The target was a phosphoesterase from Eubacterium.

Target sequence: MKKVIIISDSHGNLDNVRKIVEKEKNYDMVIHLGDLIGQDDLLKEICKCEIKCVRGNCDLMSENPLFDVVEVEKNKIFITHGHCFGVNFGVEKLCYAAEEEGCKIAMYGHTHYPANSVYGGIIVVNPGSVSQPRQLNHKPTYGILTVDDSGKLDVRIQYV

Starting nanobody, numbered sequentially rather than by an antibody scheme: DVQLQESGGGSVQAGGSLTLSCTASGLISTIYLTGWYRQAPGKERELIATIFSSGRTHYKDSVQGRFIITRDNTGDNTKSTVTLQMNRLKPEDTAVYYCNTVNTNQPGQTWGQGTRVTVSS

Co-folded model of the target and the binder:
């Protein structure tokens, strides 16, 4: 079984990431979906695992890619911050890109609203913001992806 | 940098055809996809057609079979043109049409100025 922590929009504050890694303890990878604001080295220090990052709209000097494909067991995952795919206008373009790259899962950030849905056969996930949530309850969130040995997946959104 | 210019809008009677063009200039080798959006008065901007650098296309159901998106892949690497052939136009197609690109090396989206299409009964 593989366990992946999904975080986004930390905006210069990784305090809640420290809480997440202490709480979850056993995980294989962390995906950060952007607006990391130059804290790449600190994130690596906190998580002590393989990390995949994409560049957010606030990451002006980042060398991270605008989008990427991550493979976990037999599952291809399209990851992006989402601003370049217009996720504020809907997830259609994001899902077309996931399909173009052969992915059944698309992950995005940018909106600071958690989401977990299906569009056109694509599982579409936003972990929300780990530090600056915008949904009504204002509780920071993150995502967990688990993939069993047969490649069966589960994705859920958690409060910090 | 990529700059976009839409053209080809105008007025046409229902049942007619128009061809819109989206000409990209600048660092066009970084274009991953080009999309056509439209915005009717009082409505939100909607994605209607997409073409990837690979040539793969996607269409919104309301335009599928009537609109055709294509890319000119001729050898001049300083400009790229994506066209939207709009056939069997309906009054409901009246909108401002925008093109937009997703690029591998630019933050955010690049938008054109828009071109108006009016379809009269």
């Amino acid at each position: 079984m593989k366990k992946v922590i999904i975080i986004s929009d930390s905006h210069g504050n990784l305090d809640n990431v420290r809480k997440i890694v202490e709480k979850e303890k056993n995980y294989d990878m962390v995906i950060h979906l952007g607006d990391l604001i130059g804290q790449d080295d600190l994130l690596k220090e906190i998580c002590k695992c393989e990390i995949k990052c994409v560049r957010g709209n606030c990451d002006l000097m980042s060398e991270n890619p605008l989008f990427d494909v991550v493979e976990v067991e037999k599952n291809k995952i399209f990851i992006t911050h989402g601003h370049c795919f217009g996720v504020n206008f809907g997830v259609e373009k994001l899902c077309y890109a996931a399909e173009e790259e052969g992915c059944k899962i698309a992950m995005y950030g940018h909106t600071h609203y958690p989401a977990n849905s299906v569009y056109g056969g694509i599982i579409v996930v936003n972990p929300g913001s780990v530090s600056q949530p915008r949904q009504l309850n204002h509780k920071p969130t993150y995502g967990i992806l688990t993939v069993d040995d047969s490649g069966k997946l589960d994705v859920r959104i958690q409060y910090v | 940098d990529v700059q976009l210019q839409e053209s080809g809008g105008g007025s046409v009677q229902a049942g007619g055809s128009l061809t819109l063009s989206c000409t990209a200039s600048g660092l066009i080798s970084t274009i991953y996809l080009t999309g056509w959006y439209r915005q009717a008065p009082g409505k939100e901007r909607e994605l209607i057609a997409t073409i990837f650098s690979s040539g793969r296309t996607h269409y919104k159901d309301s335009v599928q079979g009537r609109f055709i998106i294509t890319r000119d892949n001729t050898g001049d690497n300083t400009k790229s043109t994506v066209t939207l052939q709009m056939n069997r136009l309906k009054p409901e197609d009246t909108a401002v049409y925008y093109c937009n690109t997703v690029n591998t090396n630019q933050p955010g989206q690049t938008w054109g100025q828009g071109t108006r299409v009016t379809v009269s009964s």

All structures and effects on binding described here were computational predictions, not measurements.

In round 1, the Phe52→Tyr variant was predicted to bind the target far worse. In CDR2 of the parent sequence, Phe52 lay against target Tyr96, Ala97 and Glu100. The variant could not be placed reliably, so any explanation was tentative, but the added hydroxyl may have been hard to accommodate against this helix.

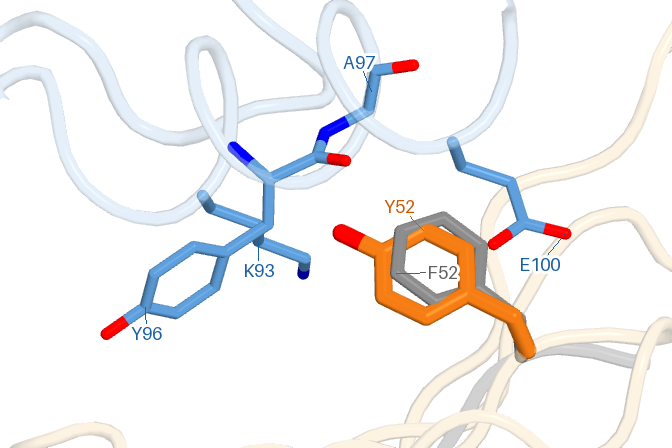
Phe52→Tyr near target Lys93, Tyr96, Ala97 and Glu100, with the old side chain in gray, the new one in orange and target residues in blue. Here and below, any dashes link polar atoms that lie close in one sampled model; only those that persist from model to model count as bonds in the text.

In round 2, Val102→Ala in CDR3 appeared to compromise predicted binding. Valine contacted target Cys84 and Phe85, whereas alanine reached only Phe85. New contacts from binder Leu33 to target Phe85 and binder Trp111 to target Phe89 evidently did not make up for the smaller hydrophobic side chain.

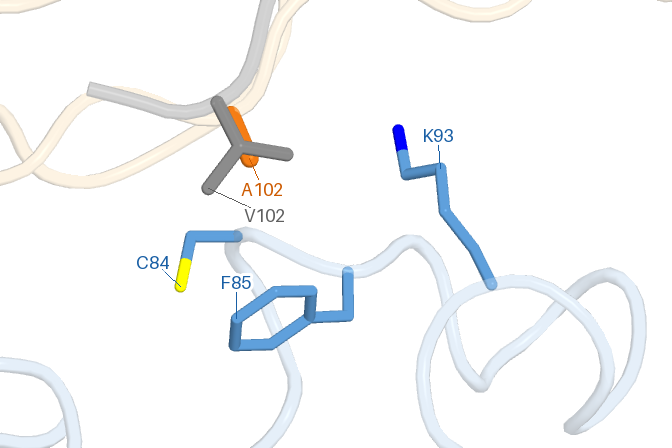
Val102→Ala with target Cys84, Phe85 and Lys93.

For Thr50→Ala in round 3, computed binding deteriorated. This CDR2 threonine only grazed target Tyr96, and alanine made no consistent contact. The threonine may have filled space beside the ring or supported neighboring binder residues.

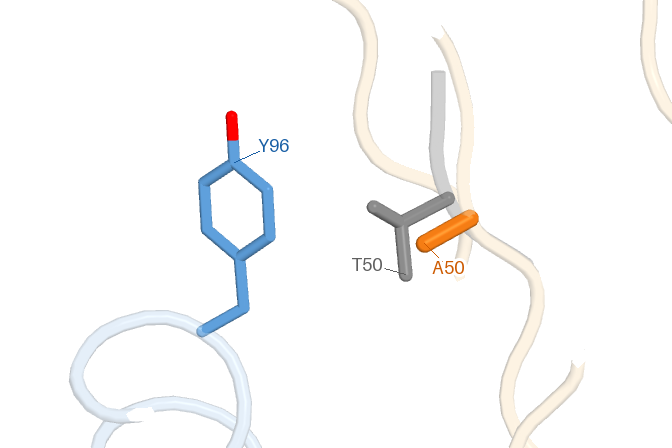
Thr50→Ala with target Tyr96.

The Ser54→Asn variant of round 4 was predicted to bind much more weakly. Ser54, in CDR2, hydrogen-bonded to target Glu100, and the variant yielded no dependable arrangement of the complex. Asparagine can also donate hydrogen bonds, so its greater size or different geometry was the likelier problem.

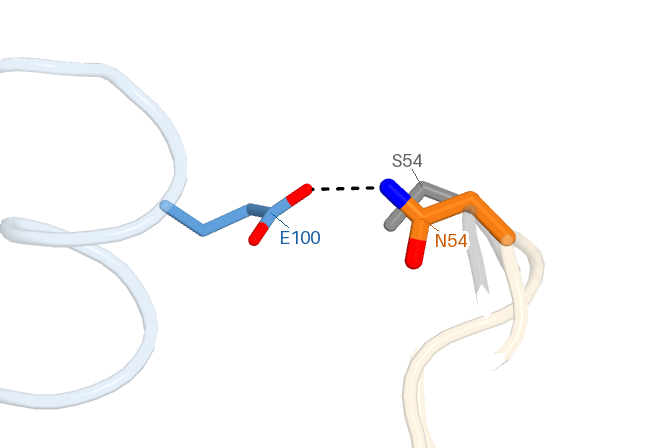
Ser54→Asn with target Glu100.

In round 5, Val102→Gln appeared to compromise modelled binding severely. Valine had rested against target Cys84 and Phe85, while the glutamine variant had no trustworthy placement. A long, polar side chain was plausibly a poor match for this hydrophobic patch.

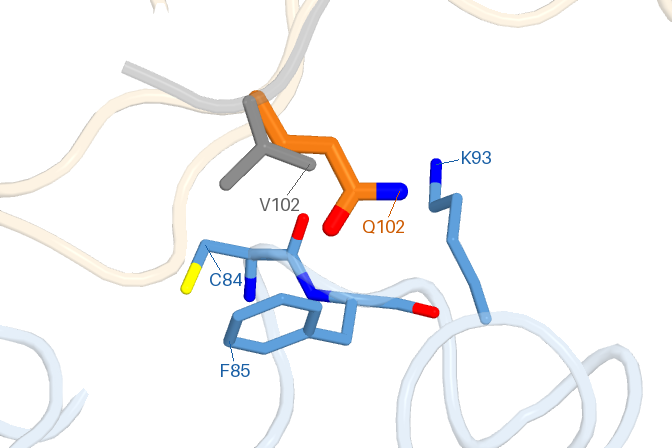
Val102→Gln, laid onto the earlier design's pose, with target Cys84, Phe85 and Lys93.

For Pro107→Asp in round 6, predicted binding improved, and the mutation was carried forward. Both residues at this CDR3 position only brushed target Arg55, Leu66 and His83, so the contacts did not explain the gain. Attraction between the new carboxylate and target Arg55, or a less constrained loop, may have contributed.

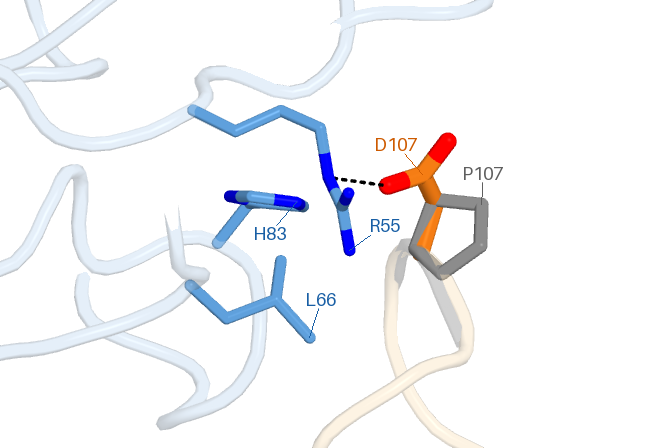
Pro107→Asp with target Arg55, Leu66 and His83.

The Gln109→Asp variant of round 7 was predicted to bind better and became the parent sequence. The shorter CDR3 side chain kept its contact with target Cys84 but gave up a hydrogen bond to target Lys93, against which binder Tyr37 also stopped packing. Meanwhile, binder Leu33, Arg45 and Val102 gained contacts with target Phe85, Phe89 and Lys93, respectively. The benefit may have come from this resettling of the interface.

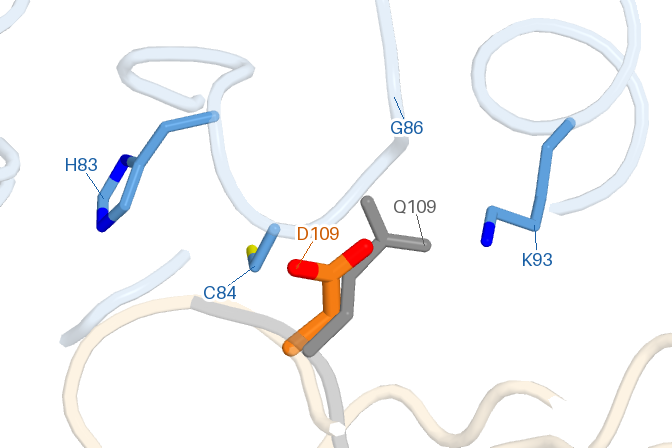
Gln109→Asp with target His83, Cys84, Gly86 and Lys93.

In round 8, Val102→Leu appeared neutral for computed binding and was not kept. Leucine retained target Cys84 and Phe85 but not Lys93. Binder Tyr32 and Leu33 lost contact with target Phe85, and a backbone hydrogen bond between binder Gly108 and target His83 gave way to one between binder Gln106 and target Arg55. Alongside the alanine and glutamine results, this suggested a need for a branched hydrophobic residue.

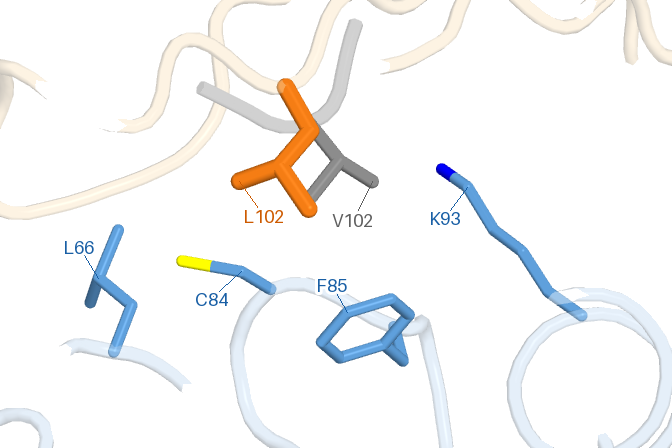
Val102→Leu with target Leu66, Cys84, Phe85 and Lys93.

For Leu33→Trp in round 9, modelled binding deteriorated sharply. This CDR1 leucine lay against target Phe85 and Lys93, and tryptophan kept only Lys93. Binder Arg45, Val102 and Gly108 lost their links to target Phe89, Lys93 and His83, respectively, although binder Lys60 gained a salt bridge to target Glu92. The bulky indole probably disturbed the fit.

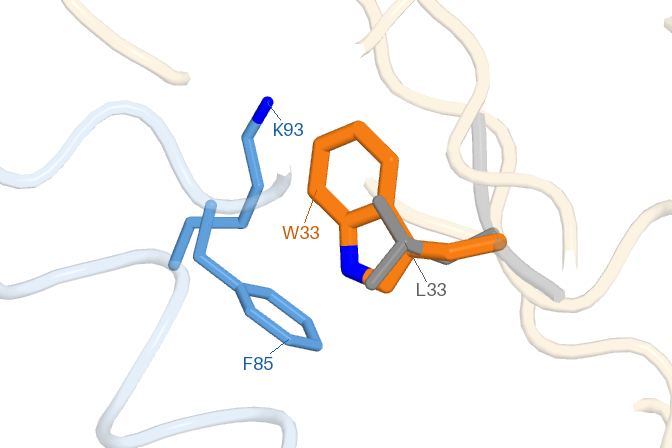
Leu33→Trp with target Phe85 and Lys93.

The Thr104→His variant of round 10 was predicted to bind about as well as the parent sequence, which was retained. Either CDR3 side chain could rest against target Phe67, suggesting some latitude in size. Contacts from binder Leu33 to target Phe85 and binder Arg45 to target Phe89 disappeared without evident cost.

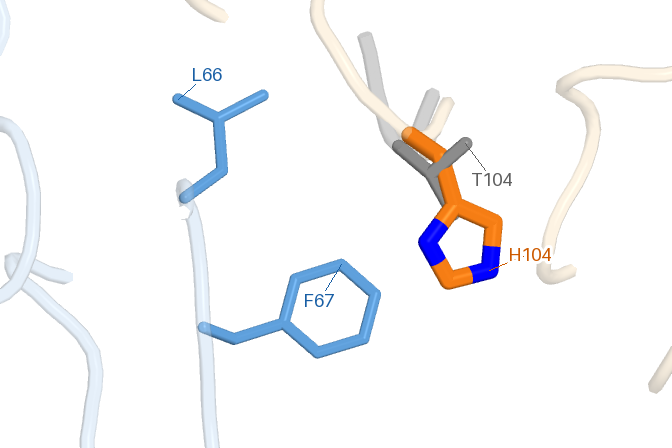
Thr104→His with target Leu66 and Phe67.

In round 11, Arg56→Ser in CDR2 appeared to have little effect on predicted binding and was not adopted. A hydrogen bond replaced the arginine's packing and salt bridge with target Glu100, so a positive charge seemed dispensable. Binder Tyr32 gained packing against target Glu101, while binder Arg45, Thr50 and Gly108 lost contact with target Phe89, Tyr96 and His83, respectively.

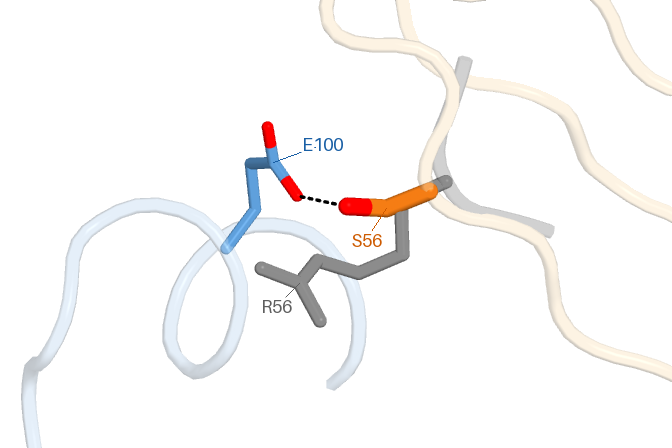
Arg56→Ser with target Glu100.

For Phe52→His in round 12, computed binding fell steeply. No reliable complex emerged to compare with the phenylalanine's contacts to target Tyr96, Ala97 and Glu100. Since tyrosine had also fared badly, aromaticity alone seemed insufficient, and the site apparently preferred a nonpolar ring.

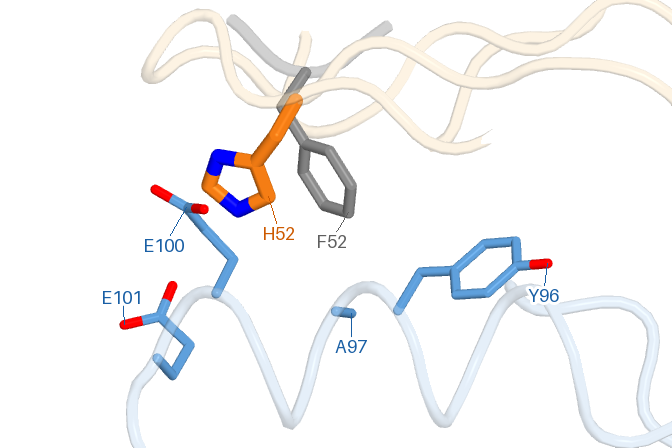
Phe52→His with target Tyr96, Ala97, Glu100 and Glu101.

The Leu33→Met variant of round 13 was expected to bind about as well and was not carried forward. Methionine, flexible and similar in volume to leucine, preserved the contacts with target Phe85 and Lys93. Links from binder Arg45, Gly108 and Asp109 to target Phe89, His83 and Cys84, respectively, were lost with no clear penalty.

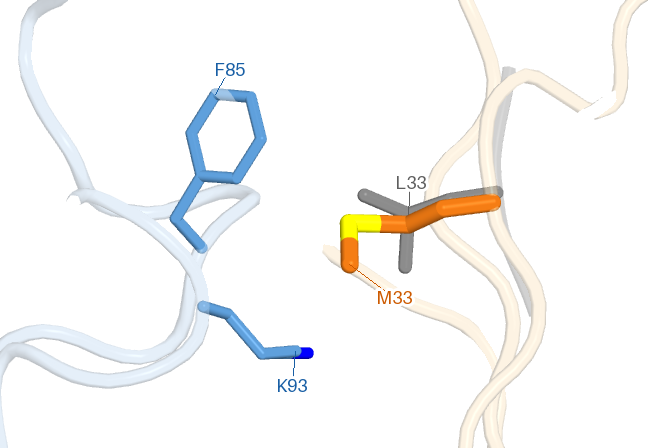
Leu33→Met with target Phe85 and Lys93.

In round 14, Leu33→Ser appeared to weaken predicted binding. Serine lost target Phe85 and only skimmed Lys93. A new backbone hydrogen bond between binder Asp107 and target His83 seemingly could not replace the hydrophobic packing.

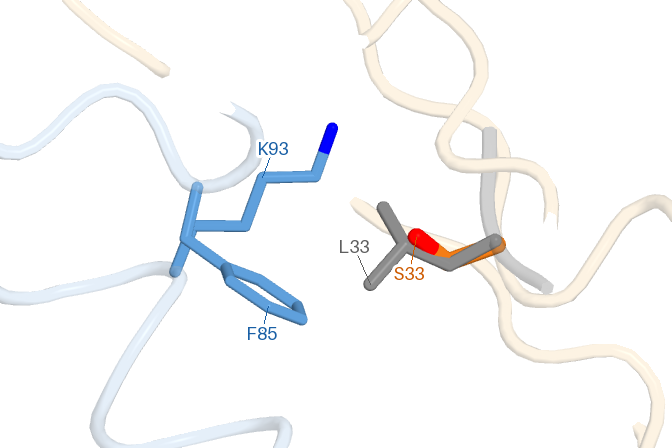
Leu33→Ser with target Phe85 and Lys93.

For Gln106→Glu in round 15, modelled binding held steady, and the parent sequence stood. The CDR3 glutamine lightly touched target Arg55 and Leu66, and glutamate only Arg55, without forming a salt bridge. The backbone hydrogen bond from binder Gly108 to target His83 was lost. A further negative charge near this arginine thus offered no apparent advantage.

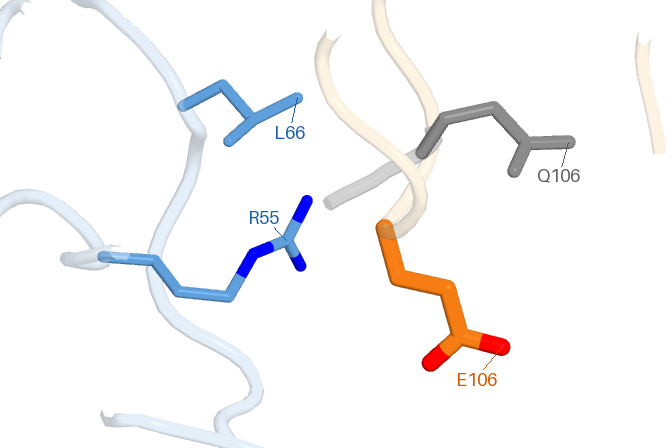
Gln106→Glu with target Arg55 and Leu66.

The Phe52→Thr variant of round 16 was predicted to bind worse. Threonine lost target Tyr96 and Ala97 but touched and hydrogen-bonded to target Glu100, which also gained hydrogen bonds with binder Ser53 and, through the backbone, Ser54. Binder Tyr32 reached target Ala97, while binder Leu33, Arg45 and Leu47 left target Phe85, Phe89 and Tyr96, respectively. The polar gains may explain why threonine cost less than tyrosine or histidine, but they apparently could not substitute for the phenyl ring.

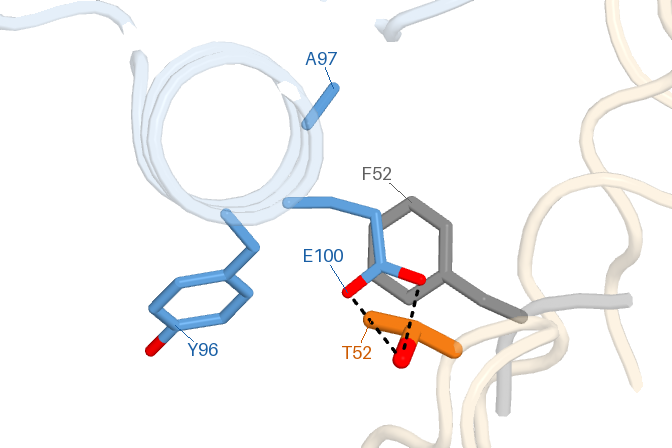
Phe52→Thr with target Tyr96, Ala97 and Glu100.

In round 17, Tyr59→Met in CDR2 appeared neutral for computed binding and was not retained. Tyrosine had only a glancing contact with target Tyr96 and methionine had no persistent one, consistent with a peripheral position.

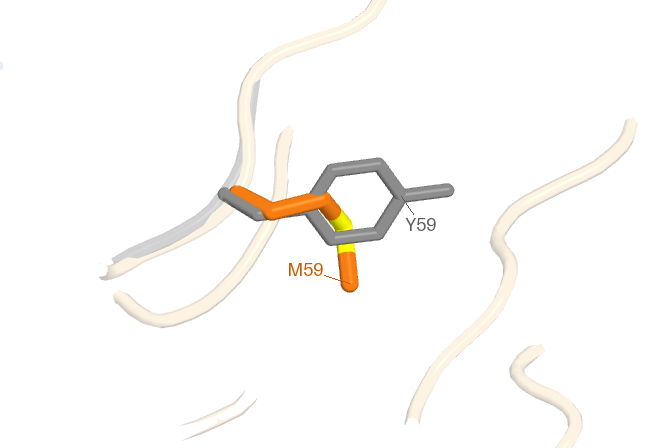
Tyr59→Met, with no target residue close enough to be drawn.

For Leu33→Phe in round 18, predicted binding deteriorated. Phenylalanine still met target Phe85 and Lys93, but binder Arg45 and Trp111 lost target Phe89, and binder Val102 lost target Lys93. As with tryptophan, a rigid ring may have displaced its neighbors in a space better suited to leucine or methionine.

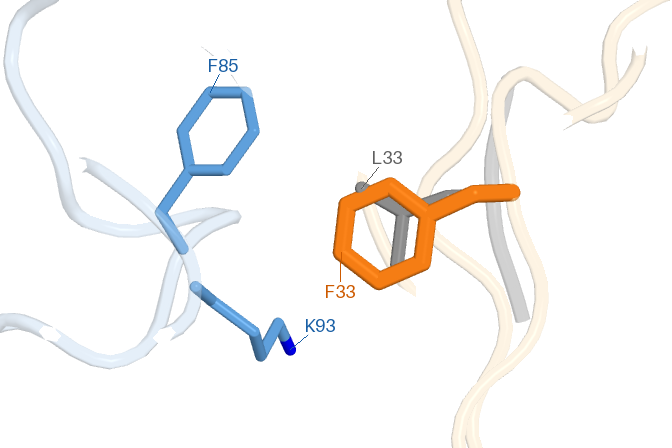
Leu33→Phe with target Phe85 and Lys93.

The best design overall carried Pro107→Asp/Gln109→Asp and was predicted to bind far better than the starting nanobody. Its interface, modelled with moderate confidence, included a salt bridge between binder Asp107 and target Arg55 that had not been evident when that mutation was introduced.

Final sequence: DVQLQESGGGSVQAGGSLTLSCTASGLISTIYLTGWYRQAPGKERELIATIFSSGRTHYKDSVQGRFIITRDNTGDNTKSTVTLQMNRLKPEDTAVYYCNTVNTNQDGDTWGQGTRVTVSS

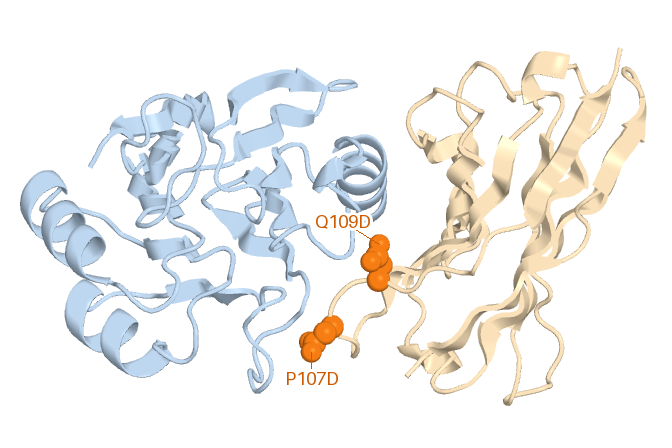
The final complex, with the target in pale blue, the binder in pale orange and side chains that differ from the start as orange spheres.

Overall, the predictions favored closely sized hydrophobic side chains at the center of the interface. On the binder, these were phenylalanine at 52 against target Tyr96, Ala97 and Glu100, leucine or methionine at 33 against target Phe85 and Lys93, and valine or leucine at 102 against target Cys84 and Phe85. They also favored binder Thr50 beside target Tyr96, a small hydrogen-bond donor at 54 for target Glu100, and aspartates at 107 and 109, near target Arg55 and Cys84. Binder positions 56, 59, 104 and 106 each tolerated the substitution tried. The changes to avoid, by the same predictions, were polar residues at 52, aromatic rings or serine at 33, alanine or glutamine at 102, alanine at 50 and asparagine at 54.